Editing a minibinder against a DUF192 protein

The target is a DUF192 domain-containing protein from Pseudomonadota: MRGGRVHFFDGARRVAGLAAQRTETLLERSRGLLGRDPLAAGDGLLITPCNAVHTFGMGYPIDLVYVARDRRVRKIVSGLRPRRLSWCPGAHAVLELAAGAAARLQLNEGLRMEWCDHA

The starting minibinder has 76 residues: DKELKRKIKKVRKINKILKKILFKIYKKLMKKNKGDGKIQEKIFDLYIILFFTLHNIGNYIITELIDKHNGLPPLF

Predicted starting complex, target first:
């Protein structure tokens, strides 16, 4: 896992940001949030490469932000319940958020997502 | 470029074979436990978890092959 921040841009304007962890190993990517406490409202988990998510084995809903290789938000799934499947064939990464966070941050398709490592 | 396409095709073929094997095992376990809805639900959940694990492994390997071929760093 690697700590950092995620920022969202509308053109040159930064419109949202949050602290996040990024997966670095195959095991981390496969595990995702499985067996972990729910994300805090201001935290995210960035899984890359990834274009599909399941919530089997989870006990709480999550939000998903799919990002394509051009760093653009391709699809947002709000409040994905446990024991569900989600797929975005064109995505290269998925940002997992606490349920309701995508709406709270006012995220929409087409925003550009950037990652910054902790300094 | 032609060798990259061959490597990707091979990874996808192996991944598809593994997914087919997993599905066959899943079908056998579901049939063996016919009439026990609780056990069948757990077998299905495990199947989904393992299927997506295989999917992610295949996707990772292919992404690494493409990035290495193009001399690209990871996107994030």
């Amino acid at each position: 896992m690697r700590g950092g921040r995620v920022h969202f841009f509308d053109g040159a304007r930064r419109v949202a940001g949050l602290a996040a962890q990024r997966t670095e190993t195959l095991l981390e990517r496969s595990r995702g949030l499985l067996g972990r406490d729910p994300l805090a409202a201001g935290d995210g988990l960035l899984i890359t490469p990834c274009n599909a998510v399941h919530t089997f084995g989870m006990g709480y809903p999550i939000d998903l932000v799919y990002v394509a290789r051009d760093r653009r938000v391709r699809k947002i799934v709000s409040g994905l319940r446990p024991r569900r499947l989600s797929w975005c064939p064109g995505a290269h990464a998925v940002l997992e958020l606490a349920a309701g966070a995508a709406a709270r941050l006012q995220l929409n398709e087409g925003l550009r997502m950037e990652w910054c490592d902790h300094a | 470029d032609k060798e990259l396409k061959r490597k990707i095709k091979k990874v996808r073929k192996i991944n598809k074979i593994l997914k087919k094997i997993l599905f066959k095992i899943y079908k056998k376990l579901m049939k063996k436990n016919k009439g026990d809805g609780k056990i069948q639900e757990k077998i299905f959940d495990l199947y989904i978890i393992l299927f997506f694990t295989l999917h992610n492994i295949g996707n990772y390997i292919i992404t690494e092959l493409i990035d290495k071929h193009n001399g690209l760093p990871p996107l994030f």

The binder's second helix lies across target residues P49 to F56, with acidic side chains meeting target R83 at one end and R69 at the other. Its tail loop reaches a hydrophobic patch around target W115. All structures and outcomes here are computed predictions about the interface, not measurements. Each variant is compared with the parent, the best design so far.

What does L75I do in the binder's tail?

Result: Predicted binding is about the same. Isoleucine keeps leucine's contacts with target R69, R71 and H92, including the backbone hydrogen bond to R71, though binder F76 loses touch with target T48.

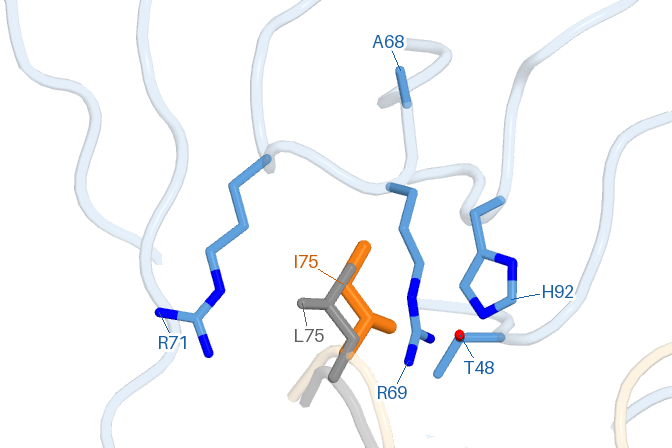
L75I, with the old side chain in gray, the new in orange, and target residues including R69, R71 and H92 in blue. Only one of the repeated predictions is pictured each time, with dashes for its possible hydrogen bonds; the description keeps to bonds found in a majority of the models.

How does E41D, a shorter acid on the second helix, fare?

Result: The calculation has no real preference. Glutamate forms a salt bridge with target R83, which aspartate hardly reaches, so this bridge appears dispensable.

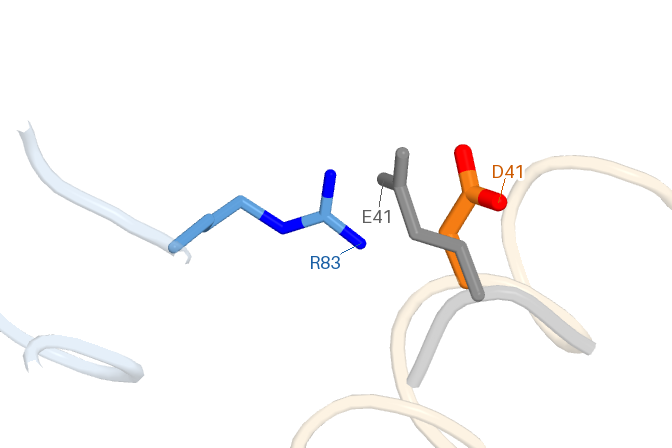
E41D beside target R83.

What if F44Y adds a hydroxyl on the same helix?

Result: Binding is expected to hold level. Either ring rests against target F56, and the hydroxyl finds no new partner.

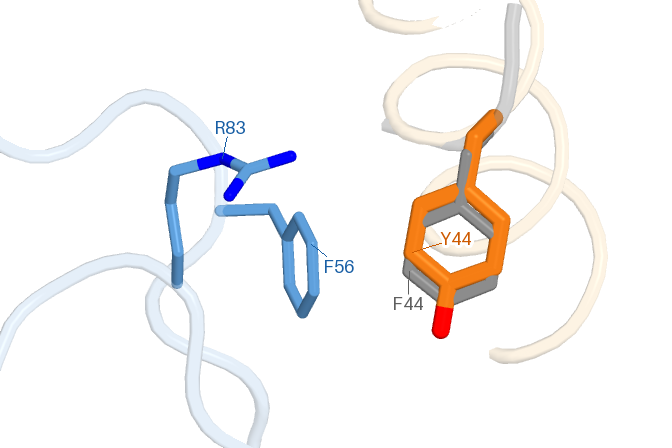
F44Y with target F56 and R83.

What comes of H55Y, further along the helix?

Result: It is predicted to improve binding and becomes the parent. Tyrosine retains histidine's hydrogen bond to target N51 and adds contact with target A52, suggesting that the larger ring fills the space better. Binder P73 also gains a backbone hydrogen bond to target R69.

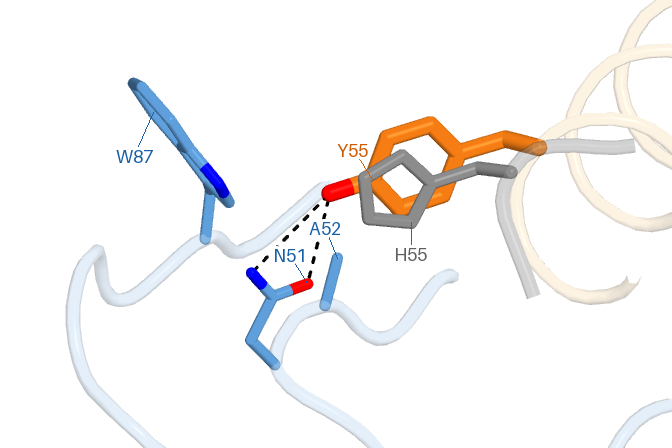
H55Y with target N51, A52 and W87.

Does F52I, replacing a ring in mid-helix, matter?

Result: Predicted binding hardly moves, and the parent stays. Isoleucine holds on to target H54 and L85 but gives up A52 and V53. Binder Y55 gains a hydrogen bond to target W87 while binder P73 loses its own, so gains and losses may cancel.

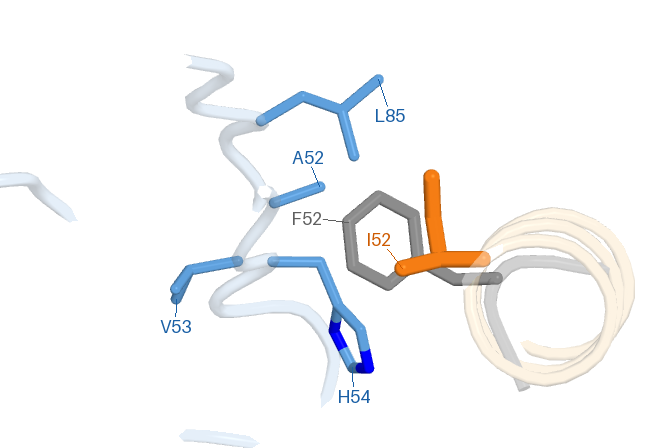
F52I with target A52, V53, H54 and L85.

What happens when D45M makes a helix position nonpolar?

Result: The variant is expected to be a weaker binder. Methionine still touches target F56 but cannot replace aspartate's salt bridge to target R83. That charge pair seems to matter more than the one from binder position 41.

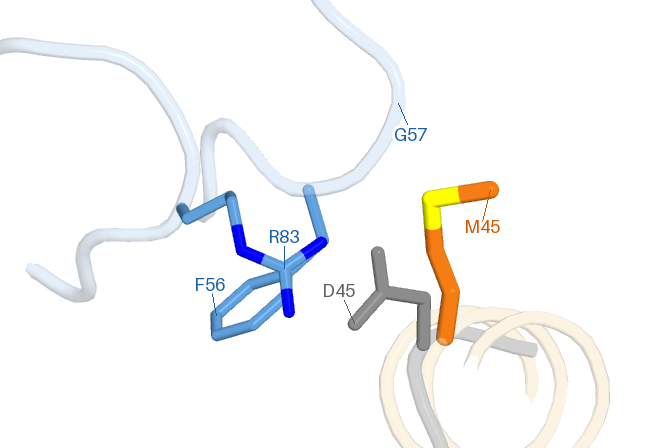
D45M with target F56, G57 and R83.

How do E41W in the helix and L72Q in the tail fare together?

Result: The calculation rates them level with the parent. Tryptophan takes over the contact with target R83, while glutamine largely loses leucine's contact with target R69. Binder K19 and Y26 pick up contacts as binder I49 and P73 shed some. Neither edit's effect can be separated out.

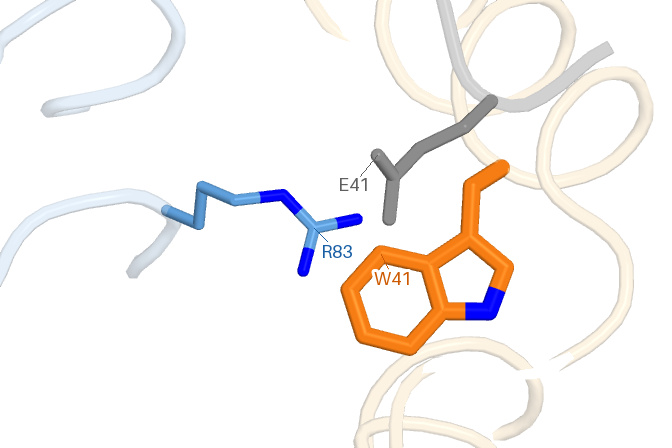
E41W beside target R83.

What about F52V, a small branched residue in mid-helix?

Result: The calculation favors it, and it joins H55Y in the parent. Of phenylalanine's contacts, valine keeps only target H54, and binder P73 loses its hydrogen bond. However, binder I48 now reaches target L85, binder Y55 hydrogen-bonds to target W87, and binder N56 to the backbone of target A52. Valine may let its neighbors settle closer than either phenylalanine or isoleucine does.

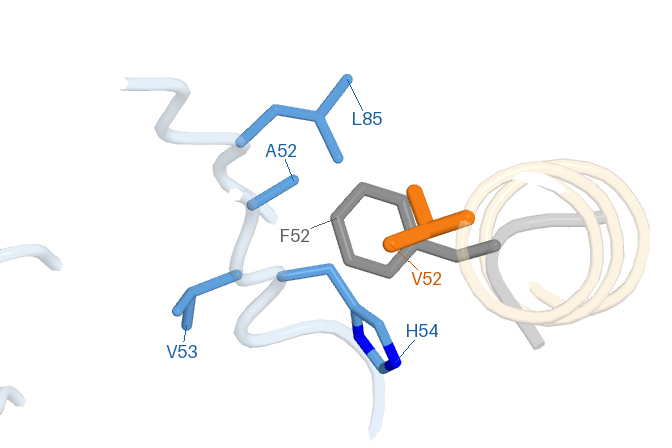
F52V with target A52, V53, H54 and L85.

What does reversing a helix charge with E41K do?

Result: No real change in binding is predicted. Lysine lies against target R83 as glutamate does, despite the like charges, perhaps because both long side chains can flex.

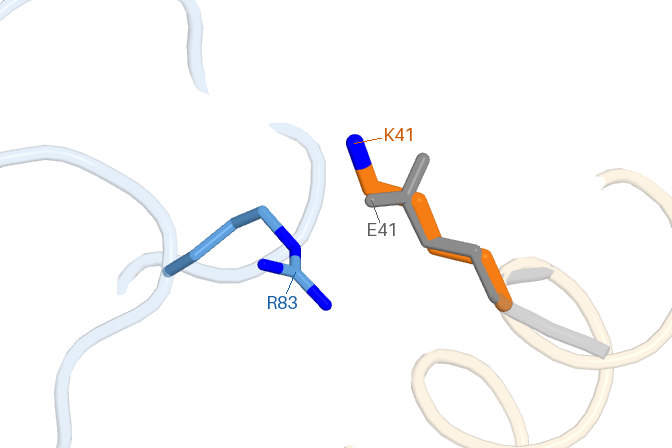
E41K beside target R83.

How does the tail edit L75I behave in the current parent?

Result: The calculation is again indifferent. Isoleucine keeps leucine's contacts and picks up target T48, which binder F76 loses. Further contacts from the tail to target R69 and E114 bring no evident benefit.

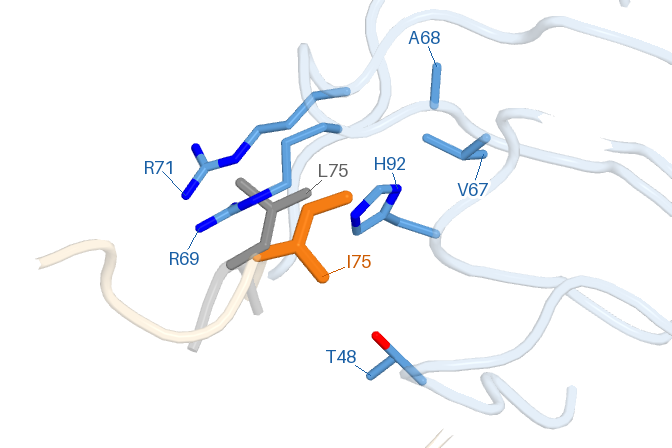
L75I with target T48, R69, R71 and H92.

What if I48R puts a charge on the helix?

Result: It is predicted to impair binding severely. Isoleucine sits against the hydrophobic target residues F56 and L85, and with arginine no reliable bound arrangement emerges. A long, charged side chain is probably costly to bury there, though there are no new contacts to inspect.

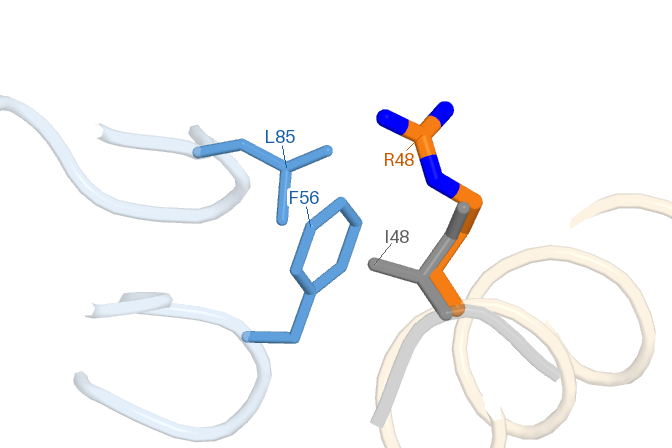
I48R with target F56 and L85.

How does T63N, late in the helix, turn out?

Result: Expected binding is much like the parent's. Asparagine keeps threonine's contact with target P49 and adds hydrogen bonds to target R69 and H92, while binder N56 loses its bond to target A52. Polar groups must shed water to pair up, which may limit the return.

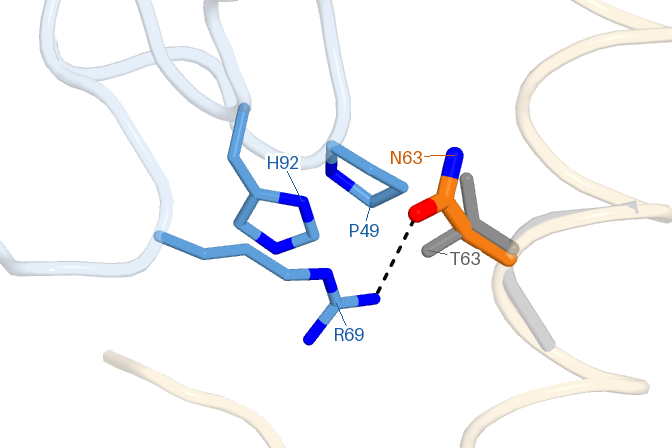
T63N with target P49, R69 and H92.

What follows from combining the helix edits E41D and N56L?

Result: This variant is expected to be a far weaker binder. Aspartate loses target R83, and leucine trades the hydrogen bond to target A52 for packing against target L33, A52, V53 and H54. Binder T53 and I57 gain contacts, but binder F44 and D45 leave target F56, and binder I48 leaves target L85, suggesting a displaced helix. E41D alone is neutral in an earlier parent, which points toward N56L without proving it.

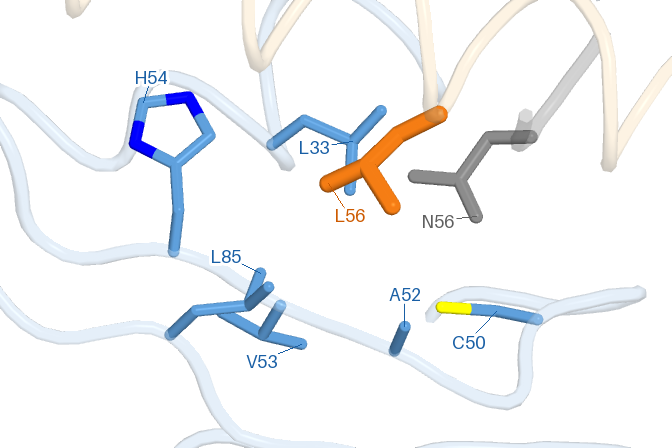
N56L with target L33, A52, V53 and H54.

What about T63L in the helix with F76T at the tail's tip?

Result: The pair is strongly disfavored by the calculation. Leucine keeps target P49 and adds H92. Threonine only grazes the target where phenylalanine nestles among L46, A93, M113 and W115, and binder L75 loses its backbone hydrogen bond to target R71. Vacating that patch is the likelier cause, although the edits are not tested apart.

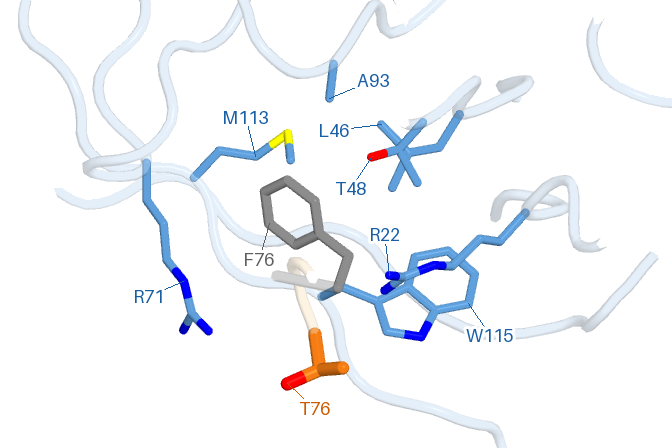
F76T with target L46, R71, A93, M113 and W115.

Does trimming a helix side chain with I48V make a difference?

Result: Predicted binding holds steady, and the parent keeps isoleucine. Valine still reaches target F56 and L85, so hydrophobic character seems more important here than exact size.

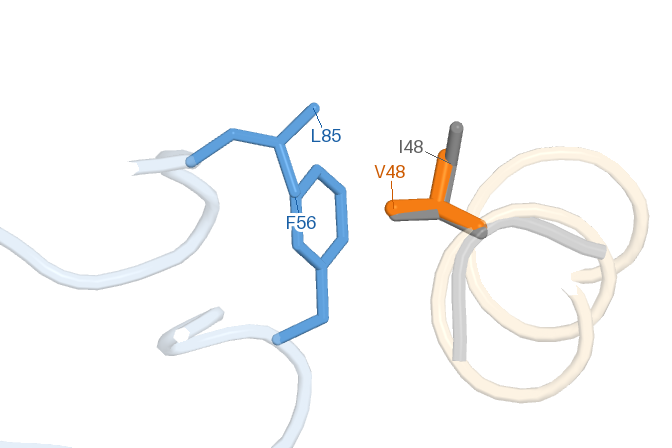
I48V with target F56 and L85.

How do N59F in the helix and L75V in the tail fare together?

Result: The variant is expected to be a stronger binder, and both edits are kept. Asparagine only brushes target C50 and N51, whereas phenylalanine lies against both and target P49. Valine gives up packing against target R71 but keeps the backbone hydrogen bond, and binder F76 gains target V67. The ring's broader coverage is a plausible reason, but neither edit can be credited alone.

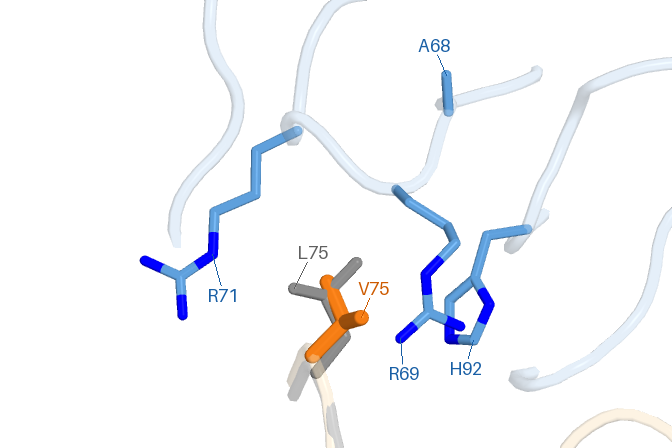
L75V with target A68, R69, R71 and H92.

The best design overall carries F52V, H55Y, N59F and L75V, and is predicted to bind far better than the start, with a confidently modelled interface: DKELKRKIKKVRKINKILKKILFKIYKKLMKKNKGDGKIQEKIFDLYIILFVTLYNIGFYIITELIDKHNGLPPVF

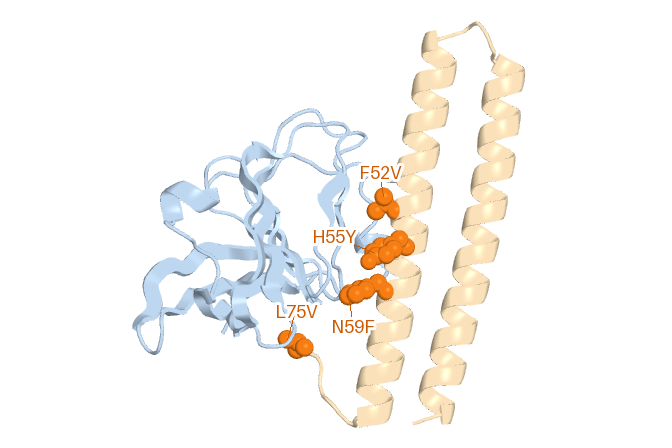
The final complex, with the target in pale blue, the binder in pale orange and the changed side chains as orange spheres.

Against this target, the predictions favor a largely hydrophobic helix face with an anchored tail. Binder position 44 suits an aromatic ring and positions 48 and 49 aliphatic side chains, all around target F56, with an acid at binder position 45 for target R83. Further along the binder, they favor a small valine at 52, tyrosine at 55 to hydrogen-bond with target N51 and W87, and phenylalanine at 59 together with valine at 75. Binder F76 supplies a large ring for the patch around target W115, while binder position 41 tolerates varied chemistry.

The calculations argue against arginine at binder position 48 and against losing the acid at 45. On the less direct evidence of paired edits, they also disfavor leucine in place of binder N56 and a small polar residue in place of binder F76.